# Fitting a helical minibinder to glycine cleavage system H protein

A surface that mixes carboxylates with exposed valines poses a chemical problem: acidic groups are costly to take out of water without a polar partner, while nonpolar side chains favor being covered. Such a site on the bacterial glycine cleavage system H protein was the target for a 65-residue helical minibinder.

Target sequence: MAKELLVPDNLLYTREHEWVLLLQNGNARVGITDYAQHELGDIVHVEMPEVEKRLEKGDTAAEIESVKSVASVYAPVTGTVVACNESLDPADVNGNPYDKGWLFEMSCDTTDGLLNPTEYRGIIS

Starting binder: SMREAVRYYLNLAAREGEKVVKRILEKELKRLRKMGPKAAEELAFLRLLMRDVWEGMREARAAAQ

A model of the two together, with the target as the first chain:
């Protein structure tokens, strides 16, 4: 049987297949969705943003190299990069995209324009 | 061949450490990316090599535990 693609109910999303977890300190943790990792195939490298870099929503923040292609990860909100996942194993982006596979954290003043899980499920169906 | 290349890098990881292998292959990836379309064949080979080397290193770590 084919594995169902996960869309956790506690996250926000972009149309570009990024997820956002709002942390208790108000920062945003960012990664790519289960849908995105499935479309990309086996991931072999992630080029992280620089810590302290100011990003506008929609700027290229990171790049993902897979066996098939390169994809941009766009900043889901405007803010400053505060941390990157220094222990990331690229295979965890495929196998555990919503936990171990997180990419970076950034400051976040607003989540305007982000999709709730129901809206996101509607675009990947 | 891919098998020979994978074996070479896994042996290198065993002798010099995984970080040395990662640095070498990631640097080569960036170099080939900058070369554009003329490096397309080499880039495709490198992506598969990286996948197989990373998998082999993970397997070696698991076997050592």
């Amino acid at each position: 049987m084919a594995k169902e693609l996960l869309v956790p109910d506690n996250l926000l999303y972009t149309r570009e297949h990024e997820w956002v977890l709002l942390l208790q300190n108000g920062n945003a943790r960012v990664g790519i969705t289960d849908y995105a990792q499935h479309e990309l195939g086996d991931i072999v490298h992630v080029e992280m943003p620089e810590v302290e870099k100011r990003l506008e929503k929609g700027d290229t923040a990171a790049e993902i190299e897979s066996v098939k292609s390169v994809a941009s990860v766009y900043a889901p909100v405007t803010g400053t990069v505060v941390a990157c996942n220094e222990s990331l194993d690229p295979a965890d982006v495929n196998g555990n995209p919503y936990d171990k596979g997180w990419l970076f954290e950034m400051s976040c003043d607003t989540t305007d324009g982000l999709l709730n899980p129901t809206e996101y499920r509607g675009i990947i169906s | 061949s891919m098998r020979e290349a994978v074996r070479y890098y896994l042996n290198l990881a065993a002798r010099e450490g995984e970080k040395v292998v990662k640095r070498i292959l990631e640097k080569e990836l960036k170099r080939l990316r900058k070369m554009g379309p003329k490096a397309a064949e080499e880039l495709a080979f490198l992506r598969l090599l990286m996948r197989d080397v990373w998998e082999g290193m993970r397997e070696a770590r698991a076997a050592a535990q």

On the binder's second helix, Glu26 and Leu29 lay against target His45, Lys30 paired with target Glu47, and Arg33 paired with target Glu63 and Glu65. On its third helix, Arg47, Arg51, Arg58 and Arg61 met target carboxylates, while Leu48, Met50 and Trp54 covered target valines.

All structures and changes in binding described here came from prediction, not measurement. Each step applied one or more substitutions to the incumbent, the best design up to that point, and was carried forward only if it ranked better.

## The third helix and the neighboring His45 patch of the target

Step 1, p.Arg61Tyr, ranked far worse than the starting design. Binder Arg61 had formed a salt bridge with Asp89 in a target loop, and the variant could not be placed reliably. Either the lost charge or the bulky ring may have been responsible.

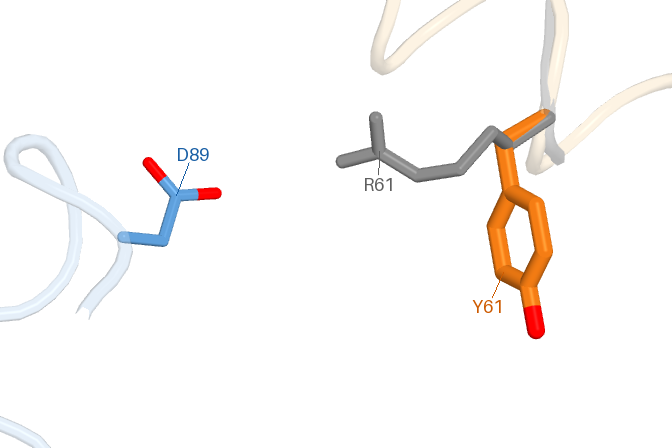
The p.Arg61Tyr variant is overlaid on the earlier pose near target Asp89, with the old side chain gray, the new one orange and target residues blue. Throughout, dashed lines are the polar contacts of just the one model drawn; a bond that most other predictions lack is treated as absent in the text.

Step 2, p.Ala44Leu, ranked better and became the incumbent. Binder Ala44 had made no consistent contact, whereas leucine just reached target Val67, and binder Arg47 gained a hydrogen bond to the backbone of target Ser66. The larger side chain may have helped settle its neighbor against the target.

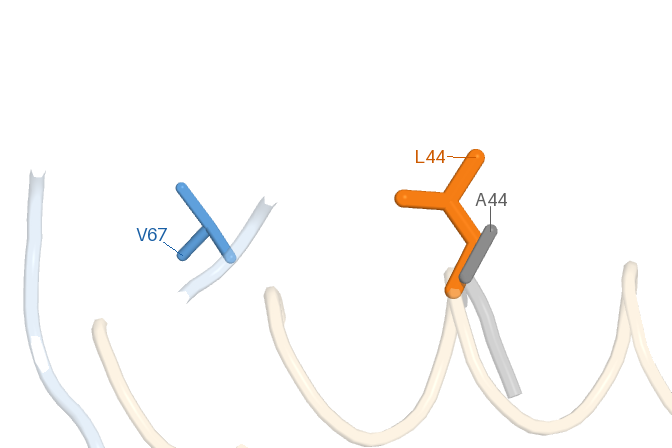
The p.Ala44Leu substitution is shown beside target Val67.

In step 3, p.Leu29Tyr + p.Arg61His gave a far poorer predicted binder. Binder Leu29 had rested against target His45 and Glu65, and Arg61 had paired with target Asp89. No dependable binding mode remained, perhaps because tyrosine crowded its site or the shorter, mostly neutral histidine could not replace arginine.

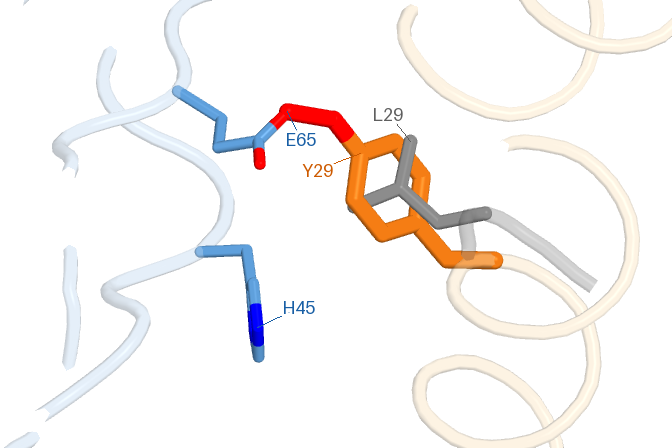
Target His45 and Glu65 are drawn with p.Leu29Tyr.

Step 4 introduced p.Arg51Leu, which ranked far worse. Binder Arg51 had lain against target Asp42 and Val67, forming a salt bridge with the aspartate. Leucine touched target Asp42 and Val44 but offered no charge, and binder Arg47 lost its hydrogen bond to target Ser66 and its contact with Ser69. The cost thus appeared to spread beyond the substituted position.

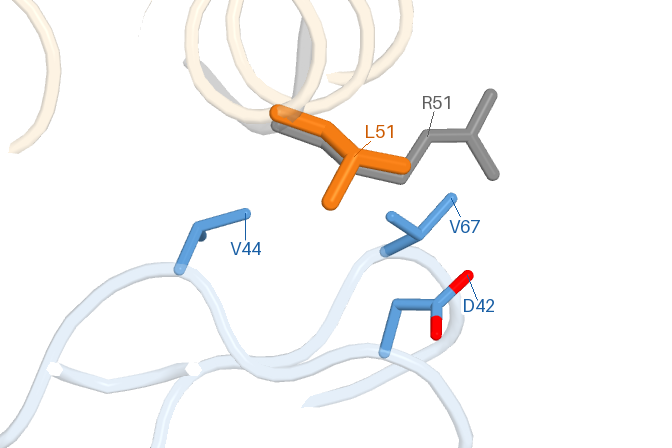
The p.Arg51Leu substitution appears among target Asp42, Val44 and Val67.

With p.Leu29Ser, step 5 ranked far worse. The binder leucine's packing against target His45 and Glu65 gave way to an uncertain placement of the whole binder. Small, polar serine probably left that surface poorly covered in this background.

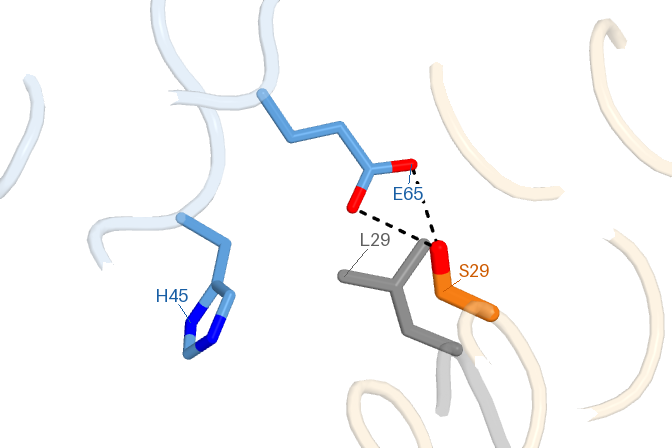
The p.Leu29Ser substitution is shown with target His45 and Glu65.

## Around target Glu65 and Val67, and out to the first helix

Step 6, p.Arg47Ile, produced a much poorer predicted binder. Binder Arg47 had combined a salt bridge to target Glu65, a hydrogen bond to the Ser66 backbone and packing against Glu65, Val67 and Ser69. Isoleucine lacks both the reach and the polar groups for this, which plausibly explains why no convincing complex emerged.

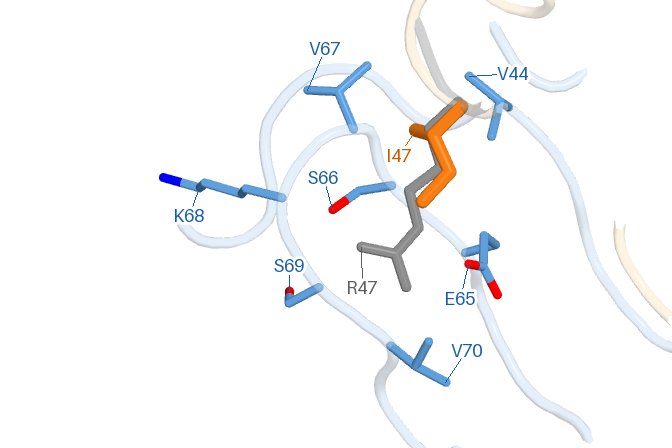
Overlaid on the earlier pose, p.Arg47Ile is shown with target Val44 and Glu65 through Val70.

Step 7 combined p.Leu44Glu + p.Arg47Met + p.Arg51His and ranked far worse. It removed the binder arginines that had paired with target Glu65 and Asp42, and put a carboxylate where leucine had grazed target Val67. The binding geometry became uncertain, possibly from a poorer charge match with the acidic site.

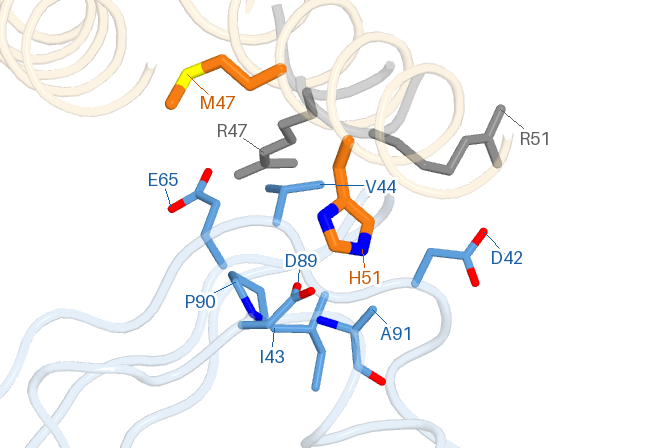
An overlay on the earlier pose shows p.Arg47Met + p.Arg51His with target residues including Asp42, Val44 and Glu65.

In step 8, p.Arg3Glu ranked about the same, so the incumbent stayed. Neither side chain at this position on the binder's first helix made a lasting target contact, suggesting that charge mattered little here.

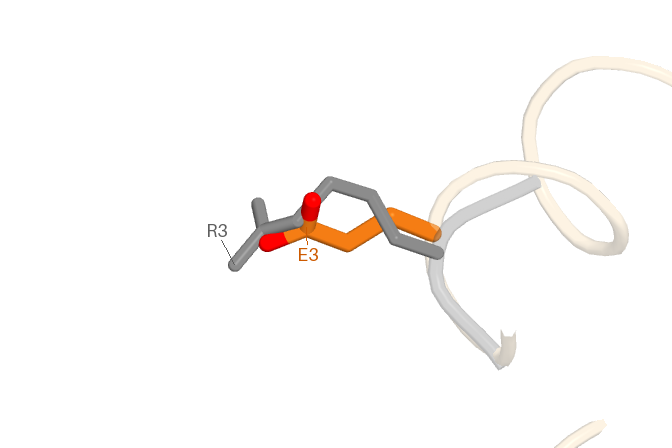
The p.Arg3Glu substitution has no target residue near enough to be drawn.

Step 9, p.Arg33Met + p.Arg58Asp, ranked far worse. Binder Arg33 had bridged target Glu63 and Glu65 while resting on Val70, and binder Arg58 had paired with target Asp89. The variant found no reliable orientation. Methionine cannot form salt bridges and aspartate could repel the target's, but their effects were not separated.

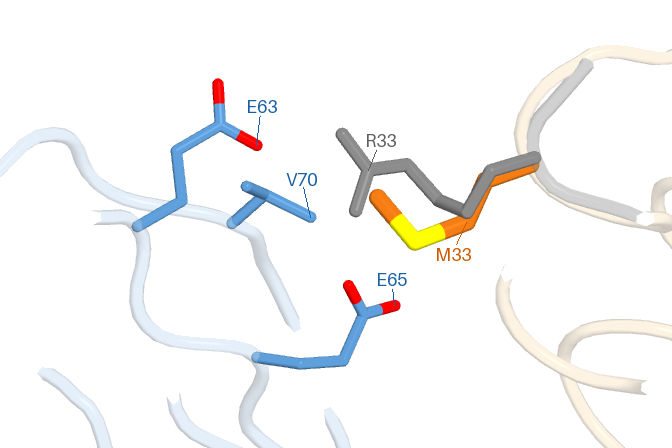
Target Glu63, Glu65 and Val70 accompany p.Arg33Met, superimposed on the earlier pose.

The set p.Arg47Tyr + p.Met50Arg + p.Arg51Lys made step 10 a far poorer predicted binder. The original binder residues had engaged target Glu65, Val44 and Asp42, respectively, and the new contacts could not be established. Lysine preserved a charge, but tyrosine gave one up, and arginine may have been ill suited to covering a valine.

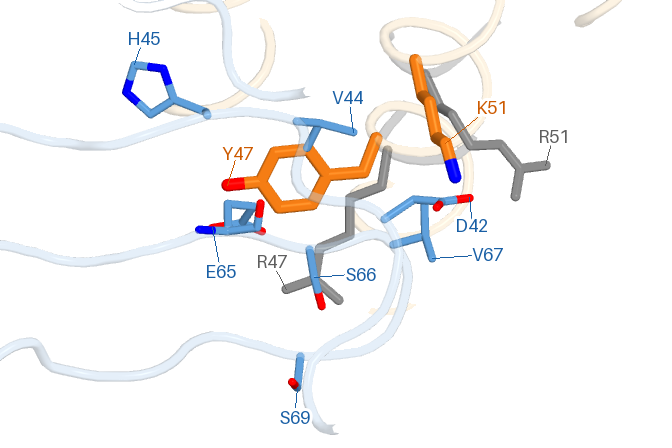
Laid onto the earlier pose, p.Arg47Tyr + p.Arg51Lys appears with target residues including Asp42, Glu65 and Val67.

## Along the target strand at Val44 and His45

Step 11, p.Glu26Ile + p.Arg51Leu, ranked better, and both substitutions entered the incumbent. Binder Ile26 lay against target His45, as glutamate had. Binder Leu51 gave up the salt bridge to target Asp42 but touched Asp42, Val44 and Val67. Binder Arg61 also lost its salt bridge to target Asp89, so that pairing was apparently dispensable here.

Because p.Arg51Leu alone had ranked far worse on the same incumbent, p.Glu26Ile made the difference in this pair. Removing a negative charge near an acidic surface while adding nonpolar packing may have helped, although Ile26 was not tested with Arg51 retained.

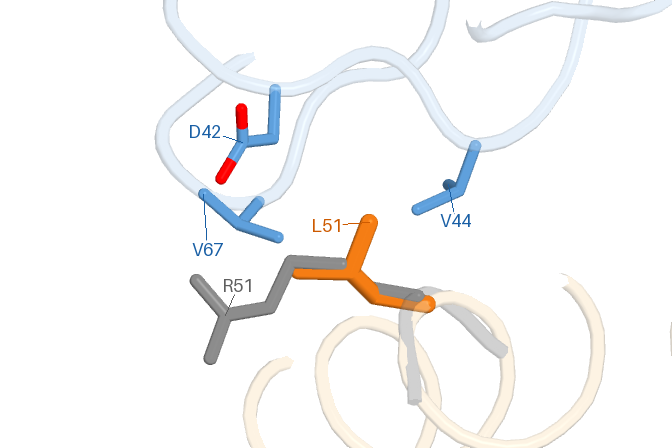
Target Asp42, Val44 and Val67 are drawn around p.Arg51Leu.

Step 12 tried p.Leu44Tyr + p.Met50Gln + p.Arg61Met and ranked far worse. Binder Met50 had covered target Val44, while Leu44 and Arg61 had only brushed target Val67 and Asp89. No trustworthy complex resulted. A polar amide facing valine was one possible cause among the changes.

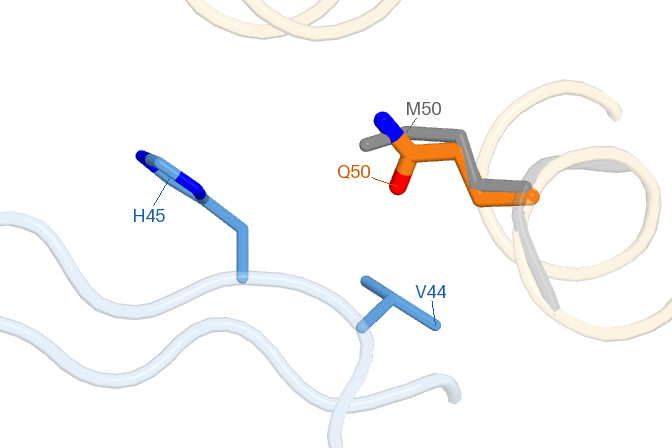
The p.Met50Gln substitution is overlaid on the earlier pose beside target Val44 and His45.

In step 13, p.Lys30Arg + p.Arg33Met + p.Arg61Tyr yielded a much poorer predicted binder. Its placement was unresolved. The binder kept a positive charge at the position facing target Glu47, but lost the one between target Glu63 and Glu65. That loss may have contributed, as may the tyrosine already disfavored in step 1.

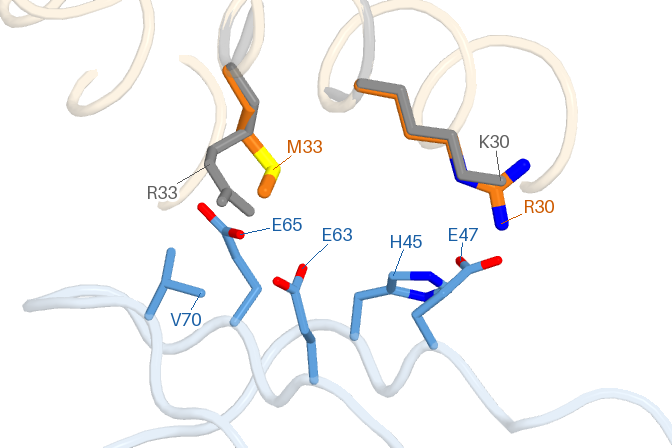
An overlay on the earlier pose shows p.Lys30Arg + p.Arg33Met with target His45, Glu47, Glu63, Glu65 and Val70.

## The surroundings of target Glu65 and the binder's periphery

Step 14 applied p.Leu29Ser to the updated incumbent and ranked far worse. Binder Ser29 formed a hydrogen bond to target Glu65 in place of leucine's packing against His45 and Glu65. Binder Arg47 and Trp54 also lost their packing against target Ser69 and Val44, respectively. The hydrogen bond apparently did not repay these losses.

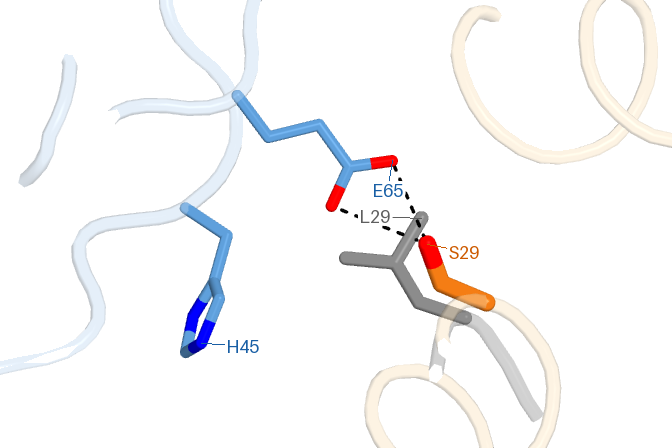
The p.Leu29Ser substitution appears next to target His45 and Glu65.

Step 15, p.Ala5Lys + p.Leu29Ser + p.Glu55Lys, gave a better predicted binder and was carried forward whole. Binder Ser29 again traded packing for a hydrogen bond to target Glu65, and Arg47 again left target Ser69. This time, however, binder Trp54 stayed against target Val44, and Arg61 regained its salt bridge with target Asp89.

Only the lysines distinguished this variant from step 14, yet neither position contacted the target steadily before or after. A more positive binder may have suited the acidic surface at long range, but direct contacts did not explain the reversal or show which lysine mattered.

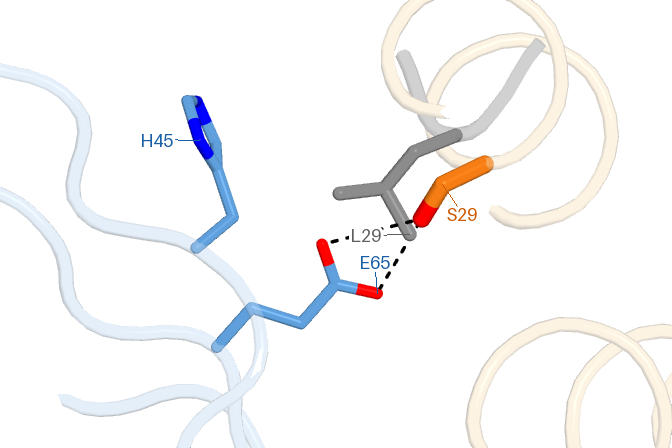
Target His45 and Glu65 are shown alongside p.Leu29Ser.

With p.Leu43Tyr, step 16 ranked far worse. Binder Leu43 had only skimmed target Glu65, yet the variant could not be positioned with confidence. So slight a contact explained little, though the ring might have disturbed packing between the binder's helices.

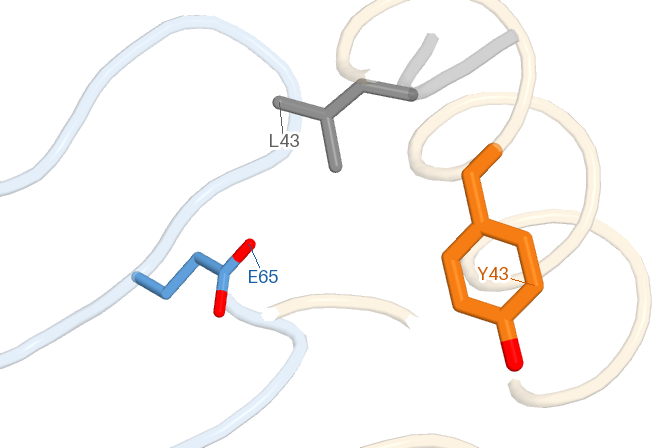
Superimposed on the earlier pose, p.Leu43Tyr is shown near target Glu65.

Step 17, p.Arg33Tyr + p.Leu51Val + p.Trp54Gly, was a far poorer predicted binder. It removed the binder's charge at target Glu63 and Glu65, shortened the side chain spanning target Asp42, Val44 and Val67, and deleted the indole that had covered target Val44 and hydrogen-bonded to its backbone. Any of these, or glycine's tendency to loosen helices, could account for the lack of a settled complex.

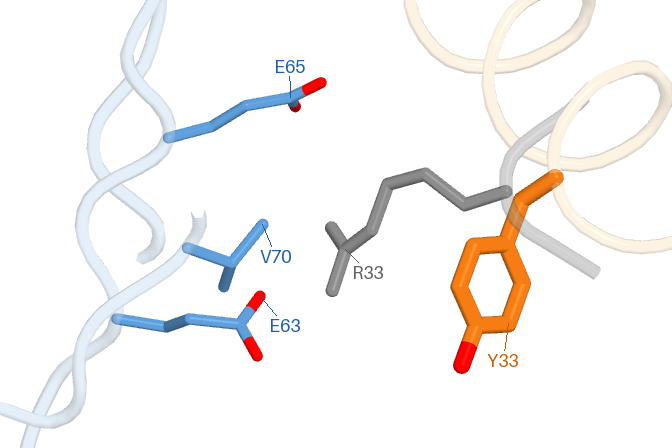
The p.Arg33Tyr substitution is laid onto the earlier pose with target Glu63, Glu65 and Val70.

In step 18, p.Ile26Asn + p.Arg33Tyr ranked far worse. A polar amide replaced the binder isoleucine against target His45, and a neutral ring replaced the arginine paired with target Glu63 and Glu65. No clear binding mode emerged. Every variant lacking binder Arg33 had ranked far worse, suggesting that it mattered, although it was never changed alone.

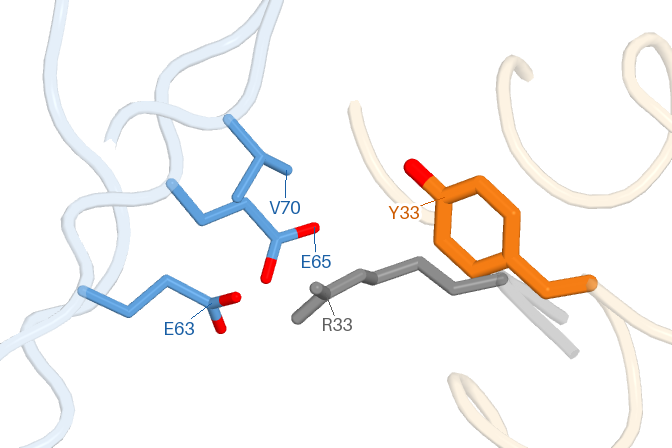
Target Glu63, Glu65 and Val70 appear with p.Arg33Tyr in an overlay on the earlier pose.

## The interface as a whole

The best design came from step 15 and carried p.Ala5Lys + p.Glu26Ile + p.Leu29Ser + p.Ala44Leu + p.Arg51Leu + p.Glu55Lys. It ranked far better than the start, with a confidently predicted interface.

Final binder: SMREKVRYYLNLAAREGEKVVKRILIKESKRLRKMGPKAAEELLFLRLLMLDVWKGMREARAAAQ

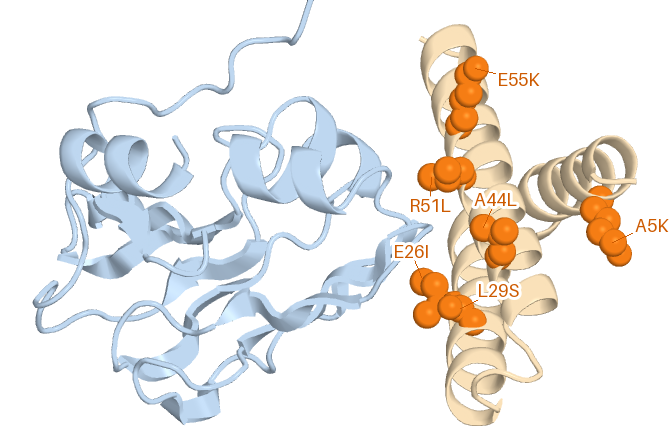
The final complex shows the target in pale blue and the binder in pale orange, with side chains that differ from the start as orange spheres.

The predictions favored long, positive binder side chains opposite the target's acids: Lys30 at Glu47, Arg33 at Glu63 and Glu65, and Arg58 and Arg61 at Asp89. Binder Arg47 paired with target Glu65 and also hydrogen-bonded to the backbone of Ser66 and Val67.

Between these charges, the predictions favored nonpolar cover from the binder: Ile26 on target His45, Met50 and Trp54 on target Val44, and Leu44, Leu48 and Leu51 around target Val67. Some binder choices depended on context, since Leu51 was favored only alongside Ile26, and Ser29 only with the added lysines.

The changes to avoid, by these predictions, were uncharged replacements for binder Arg47 or Arg61 and tyrosine at binder position 43. On weaker evidence from combined substitutions, the same applied to removing binder Arg33 or placing a polar side chain at binder position 50.